Engineer: The target is an FMN-binding domain protein from the Terrabacteria group, possibly just one domain of it. The binder is an antibody Fv, with heavy (HC) and light (LC) chains each numbered sequentially.

Target: MQVQITVSGGSISTVTAIKYPNETNQSQTISAQVIPTYEQEAVSAQSADIKLVSGATETYTGFTGSLQDAINQAEQGGS

Starting Fv: VH: EVQLVESGGGLVQPGGSLRLSCVASGFTFSDYHMNWVRQAPGKGLEWLSYISLGGGFIYYADSVKGRFTISRDNAKNSMYLQMNSLRAEDTAVYYCVRKQGGFRRGSGGHGLGSWGQGTLVTVSS VL: DIVMTQSPLSLPVTPGEPASISCRSSQSFLNLNPTFLDWYLQKPGQSPQLLIYLVSKRASGVPDRFSGSGSGTDFTLKISRVEAEDVGVYYCMQRHENPTFGQGTRLEIK

Here is the predicted structure of the unmutated complex.
């Protein structure tokens, strides 16, 4: 899972999952259903503090971890 | 300074309704996710509900889902909890809670950082 | 719901000595990064206040004698030297799902 953020005006303006588990049709369907919600929730929260959706634990784990890494990089570079 | 002031608590009979209000000051209210948390007398803390900046994300504890409705009015710096079908087990102090800041804006991510003084709701025959 | 279980429920301490409070979750947070596990203090007659967030990060204004640690199902709040102002009830909380608090640990001076 790779997540990118864009920062504009001192805040996160977009959160985008670039690559997520996984390449199979079934797993791709589950990820496609929850990722837009996680992306929108992350922008609203300005953080990786988003709600785990039942049945999507693997996607949640990958998304929040990658998002936190992106946030950490942005905070280090923006100091 | 951050201030959260709850009101609307009182005595109500089982099956009744109350509407709680929380008025915020000292920060840009529309930039923060808001929560309701309650504490029954002599008991621990129970999270009840959460509302995002514009209300796009709303969550409820199972114990209150379908009976309580959270809302906010950002123009009035206010959050509300409409409580219907009240039960004796809903007797508690109700806290308005601001989630502590995240990336540069102070919006959520760092926990429940600011709490009001609470308003008492008593549900009794 | 994820159940958070604290121990001990009552913790009398001598001023100047260390204290340790345990919090155990019914579901493992292993491999969750960040780990949304917080600690709150409710002093007598006051509203709760945030002490520690993300397992180990101190909230603004919290003295460095407070520290948090843990992973998986086991989390610990430590006070290196208890002071009289530390009296109150300590709660852990998870916020991965609908937030749930532990039942509380009452810290008292003895």

Where is the site?

Analyst: It spans the target's loop from Gln46 to Leu52, the flanking helices and some nearby strand residues. HC Lys99 and LC Arg95 form salt bridges with target Asp49, and HC Phe103 lies against target Val7, Ile12 and Ala74. Every structure and binding effect here is computed, not measured.

Engineer: HC Gly109 grazes target Ser47 and Asp49, and LC Asn98 hydrogen-bonds to target Lys51. Are HC G109S and LC N98G tolerated together without loss of affinity?

Analyst: No, predicted affinity falls sharply, and no reliable pose emerges. Losing the bond to target Lys51 may matter, but the two changes can't be separated.

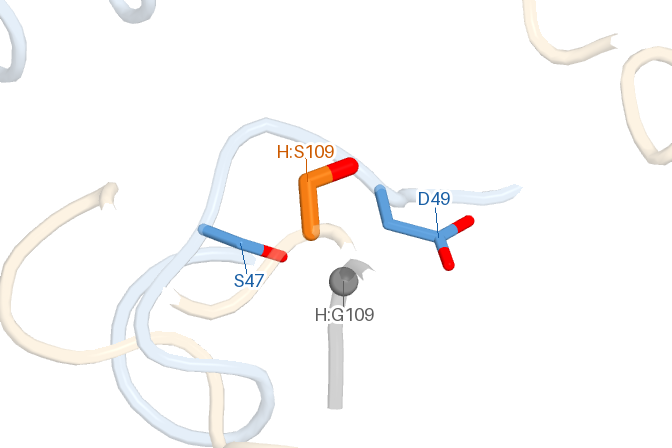
HC G109S near target Ser47 and Asp49, with the variant laid onto the parent's pose (old side chain gray, new one orange, target residues blue). These views use one predicted model apiece and draw its polar contacts as dashes; the text counts only contacts that most of the models share.

Engineer: HC Phe57 rests on target Gln40 and Glu41, HC Gly102 brushes target Gln46, and LC Phe36 lies on target Ala48 and Asp49. Is binding preserved with HC F57L, HC G102L and LC F36Y?

Analyst: No, predicted binding is greatly reduced, with no dependable pose. Losing a ring, stiffening a loop or burying a hydroxyl could each be responsible.

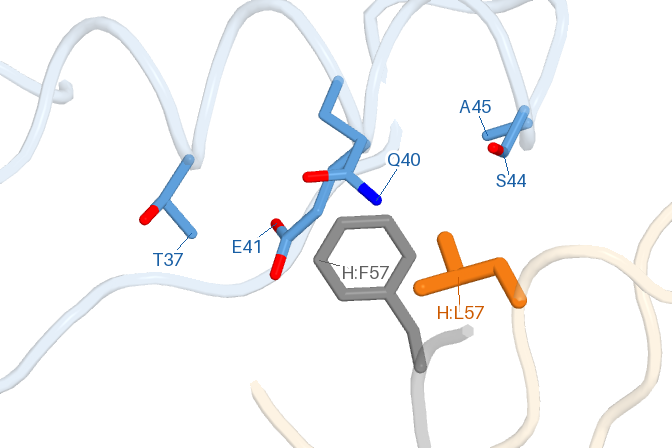
HC F57L beside target Gln40, Glu41 and Ser44.

Engineer: HC Ser107 has no lasting contact, LC Leu32 touches target Tyr60 and Thr61, and LC Glu97 touches target Leu52. Are HC S107K, LC L32N and LC E97F likely to hurt?

Analyst: Yes, they likely hurt badly. The model can't place this variant with confidence, so it is only a guess that polar asparagine suits target Tyr60 less than leucine does.

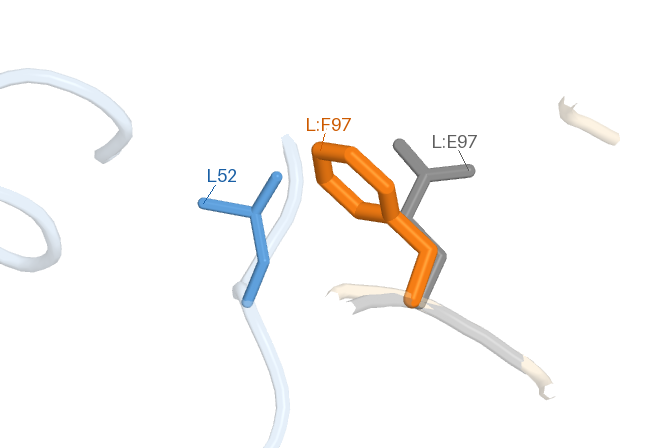
LC E97F near target Leu52, with the variant laid onto the parent's pose.

Engineer: HC Gly54 makes no steady contact. Is HC G54D tolerated?

Analyst: Yes, with predicted affinity about unchanged. The aspartate hydrogen-bonds to target Ser44, while HC His33 leaves that serine for the backbone of target Ala45. Gain and loss may cancel. The starting design remains the parent.

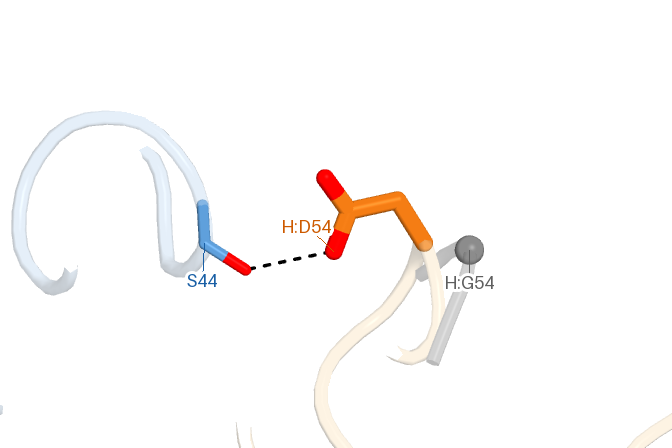
HC G54D at target Ser44, with the parent laid onto the new pose.

Engineer: Is binding preserved when HC G54D comes with HC S107G and HC G109H? Of the old residues, only HC Gly109 touches the target, lightly, at Ser47 and Asp49.

Analyst: Preserved and improved, by prediction, so this becomes the parent. HC His109 contacts target Ala48 and hydrogen-bonds to target Gln68, while HC Gly107 stays clear. HC Asp54 and Ser52 bond to target Ser44, and HC Arg105 to target Ser11. Since HC G54D alone is neutral, the gain probably needs at least one of the other changes.

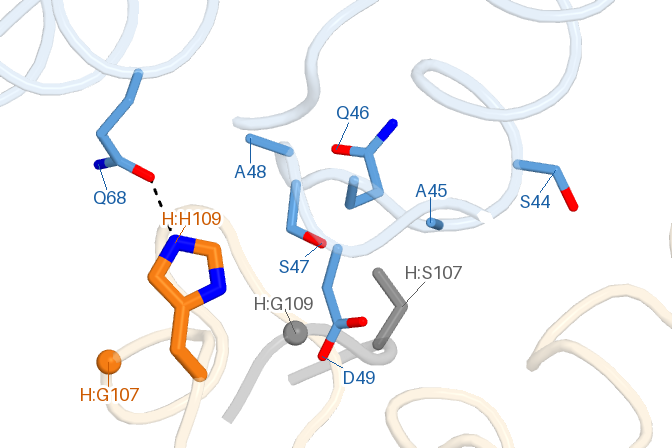
HC G109H and HC S107G, with target Ser47, Ala48, Asp49 and Gln68.

Engineer: HC His33 now touches target Ala45 and bonds to its backbone, while LC Asn33 skims target Thr64 and Gly65. Would HC H33N with LC N33Q hurt the interaction?

Analyst: No, the pair is expected to help, and both carry forward. Each new residue keeps its predecessor's contacts. HC Leu53 gains packing on target Ala45, perhaps because the smaller asparagine leaves room, though HC Arg105 loses a bond to target Gln46. Neither change can be credited alone.

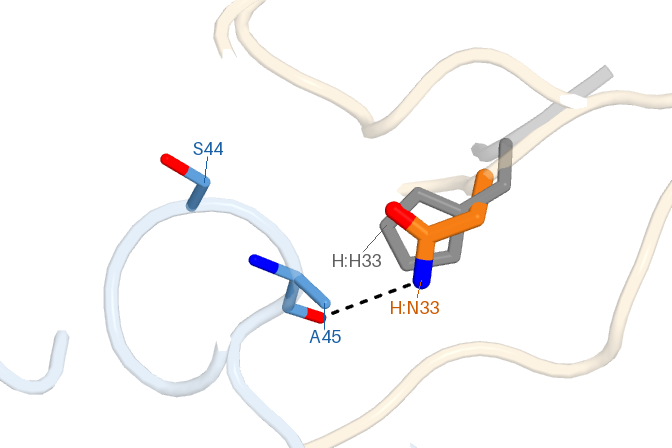
HC H33N beside target Ser44 and Ala45.

Engineer: LC Leu32 sits against target Tyr60. Is LC L32Y tolerated?

Analyst: Yes, and predicted affinity even improves, giving a new parent. The tyrosine covers target Thr57, Tyr60 and Thr61, and HC Arg105 regains its bond to target Gln46. A broad ring probably fits this helix face better than leucine.

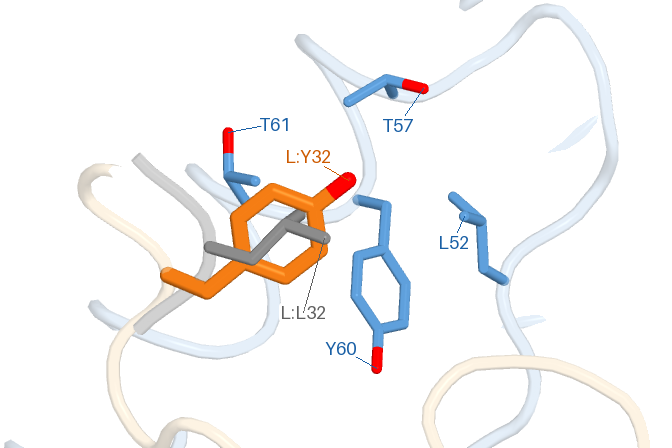
LC L32Y with target Thr57, Tyr60 and Thr61.

Engineer: In this parent, HC Gln100, HC His109 and LC Asn31 have no steady contacts, and LC Glu97 leans on target Leu52. Is binding preserved with HC Q100N, HC H109G, LC N31G and LC E97A?

Analyst: Preserved and improved in the model, and all four are kept. LC Gly31 just reaches target Thr61, LC Ala97 grazes target Lys51 and Leu52, and the two HC positions stay out of contact. HC Phe103 even loses packing on target Gly10 and Ile71. The contacts don't explain the gain, but HC His109 is evidently dispensable here.

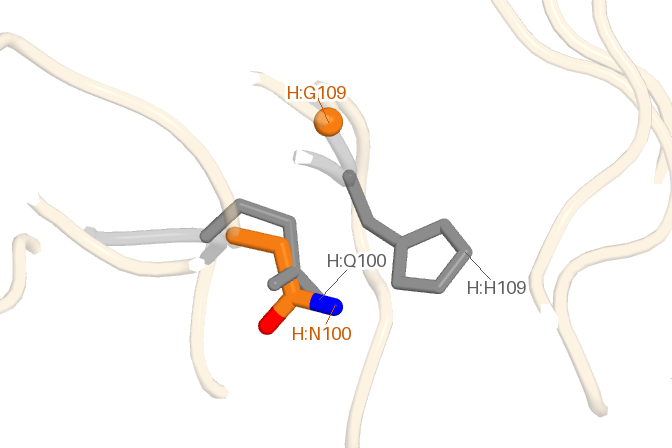
HC H109G and HC Q100N, with no target residue close enough to draw.

Engineer: HC Asp54 bonds to target Ser44, and HC Phe57 covers target Gln40, Glu41 and Ser44. HC Phe103 contacts target Val7, Ser11, Ile12, Ala74 and Glu75, with a backbone bond to target Gln46. Are HC D54L, F57K and F103I likely to hurt?

Analyst: Yes, severely, the prediction says, and it finds no credible pose. Removing two rings and a hydrogen-bonding side chain together probably strips too much from the interface.

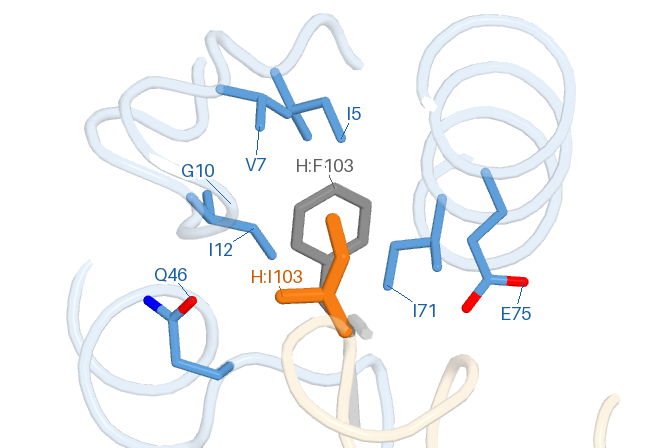
HC F103I among target Val7, Ile12, Gln46 and Glu75.

Engineer: HC Leu53 lies on target Ala45 and Gln46. Is HC L53A tolerated?

Analyst: No, some predicted affinity is lost. Alanine only brushes target Ser44, and HC Arg105 loses its bonds to target Ser11 and Gln46. Leucine's bulk seems to cover this spot and may also steady that arginine.

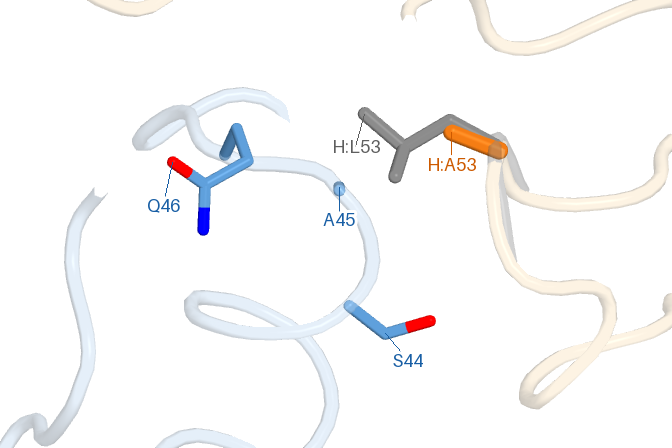
HC L53A near target Ser44, Ala45 and Gln46.

Engineer: LC Tyr32 spans target Thr57, Tyr60 and Thr61, and LC Pro34 meets target Gln68. Is binding preserved with LC Y32L and P34N?

Analyst: No, modelled binding is reduced. Leucine retains only target Thr61, asparagine hardly reaches target Gln68, and LC Gln33 loses its backbone bond to target Gly65. Undoing the earlier tyrosine gain probably contributes, and losing proline may loosen the loop.

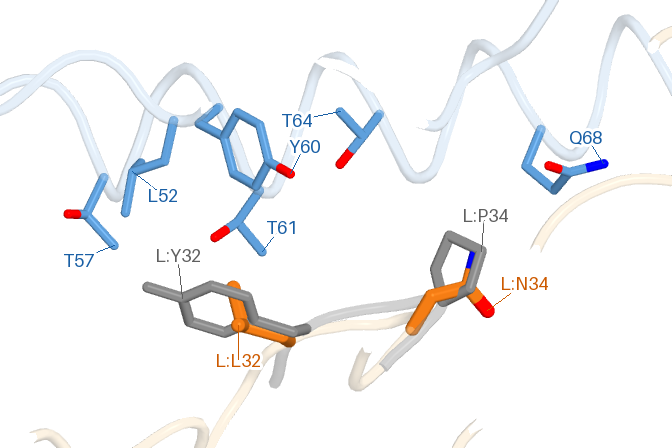
LC Y32L and LC P34N, with target Thr57, Tyr60, Thr61 and Gln68.

Engineer: Would HC F57N with LC Y32S hurt? The old rings cover target Gln40, Glu41 and Ser44, and target Thr57, Tyr60 and Thr61, respectively.

Analyst: Yes, a large loss is expected. The asparagine bonds to target Gln40 and touches Glu41, but the serine scarcely meets target Thr61, and LC His96 loses its bond to target Tyr60. A new hydrogen bond apparently can't replace the surface of two rings.

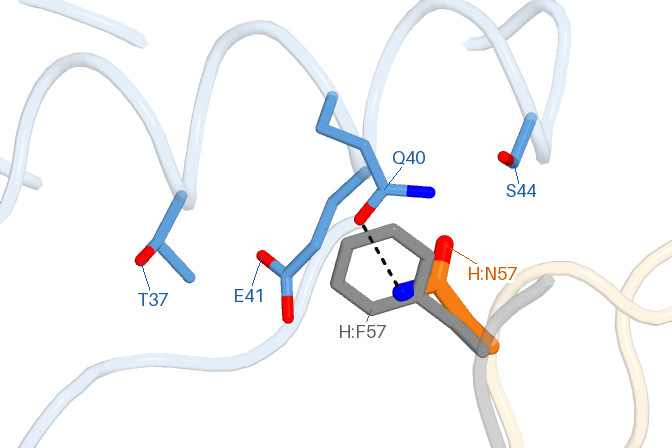
HC F57N beside target Gln40, Glu41 and Ser44.

Engineer: HC Tyr59 hydrogen-bonds to target Glu41 and packs against both it and target Lys51. Is HC Y59H tolerated?

Analyst: Yes, with computed affinity essentially unchanged. Histidine gives up packing on target Glu41 but keeps the bond and the Lys51 contact, so either polar ring seems adequate. The parent retains tyrosine.

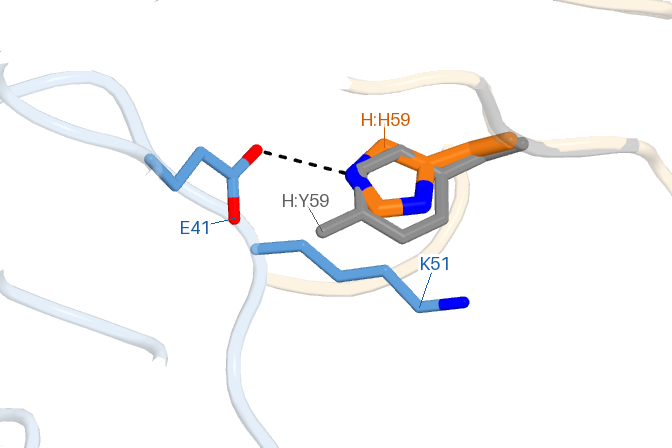
HC Y59H with target Glu41 and Lys51.

Engineer: HC Asp54 touches and hydrogen-bonds to target Ser44. Is binding preserved in the HC D54N variant?

Analyst: No, predicted binding drops. Asparagine makes the same contacts, so those don't explain it. HC Arg105 lets go of target Ser11 and Gln46, which suggests the negative charge may help position it in this parent.

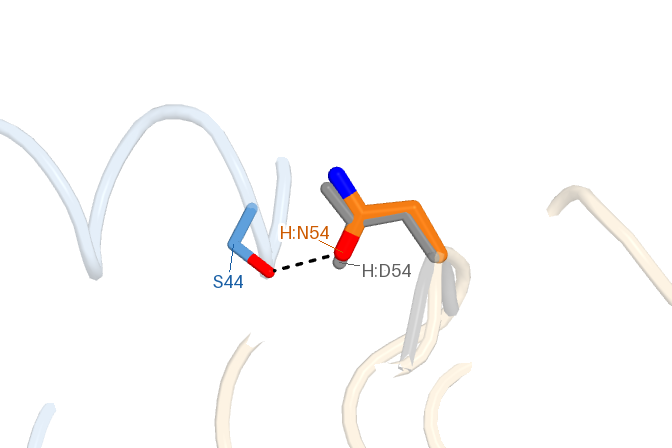
HC D54N beside target Ser44.

Engineer: HC Leu53 rests on target Ala45 and Gln46, and HC Phe57 on target Gln40, Glu41 and Ser44. Are HC L53M and F57L likely to hurt?

Analyst: Yes, they likely hurt a great deal. Methionine misses target Ala45, the new leucine misses target Gln40, and HC Asp54 comes off target Ser44. Both replacements are hydrophobic, so shape probably matters as well as greasiness.

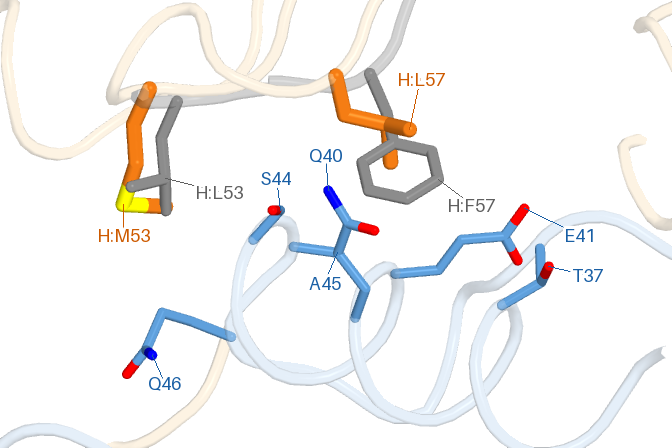
HC F57L and HC L53M along target Gln40, Glu41, Ser44, Ala45 and Gln46.

Engineer: Are HC L53P, HC Y59S and LC Y32G tolerated? HC Leu53 contacts target Ala45 and Gln46, HC Tyr59 target Glu41 and Lys51, and LC Tyr32 target Thr57, Tyr60 and Thr61.

Analyst: No, predicted affinity falls steeply. Proline shifts to target Ser44, serine bonds to target Lys51, and glycine only skims target Thr61. HC Asn33 also loses target Ala45. HC Tyr50 picks up the bond to target Glu41, but that seemingly can't offset so much lost packing.

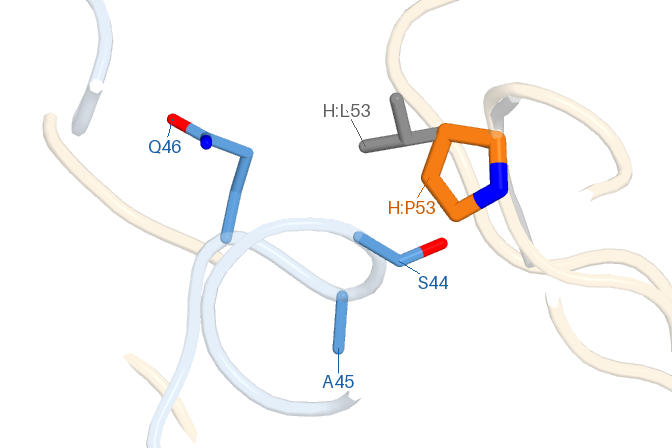
HC L53P near target Ser44, Ala45 and Gln46.

Engineer: Which design comes out best?

Analyst: The current parent, with HC H33N, G54D, Q100N and S107G, and LC N31G, L32Y, N33Q and E97A. It is predicted to bind far better than the start, with a confidently modelled interface.

Final Fv: VH: EVQLVESGGGLVQPGGSLRLSCVASGFTFSDYNMNWVRQAPGKGLEWLSYISLDGGFIYYADSVKGRFTISRDNAKNSMYLQMNSLRAEDTAVYYCVRKNGGFRRGGGGHGLGSWGQGTLVTVSS VL: DIVMTQSPLSLPVTPGEPASISCRSSQSFLGYQPTFLDWYLQKPGQSPQLLIYLVSKRASGVPDRFSGSGSGTDFTLKISRVEAEDVGVYYCMQRHANPTFGQGTRLEIK

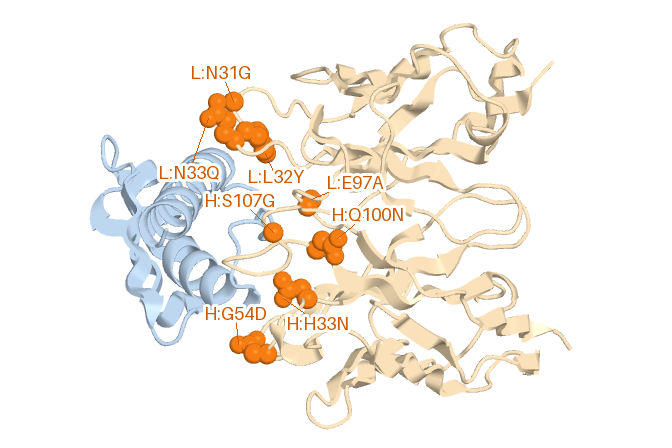
The final complex, with the target pale blue, the binder pale orange and side chains that differ from the start as orange spheres.

Engineer: What does this target want from a binder?

Analyst: The predictions favor broad side chains on its helices. Single changes support tyrosine at LC 32, over target Thr57, Tyr60 and Thr61, and leucine at HC 53, over target Ala45 and Gln46. They also favor aspartate over asparagine at HC 54, by target Ser44, and accept tyrosine or histidine at HC 59, by target Glu41. Phenylalanine at HC 57 and 103 looks worth keeping, though neither is changed alone.

The best model also pairs positive HC Lys99 and LC Arg95 with target Asp49, and bonds HC Arg105 to target Ser11 and Gln46, LC His96 to target Leu52 and Tyr60, and LC Asn98 to target Lys51. Their individual value is untested. Small residues are acceptable at HC 107 and 109 and LC 31 and 97. The predictions argue against shrinking the main packing residues, trading rings for small polar groups, or loosening HC Arg105's hold on the target.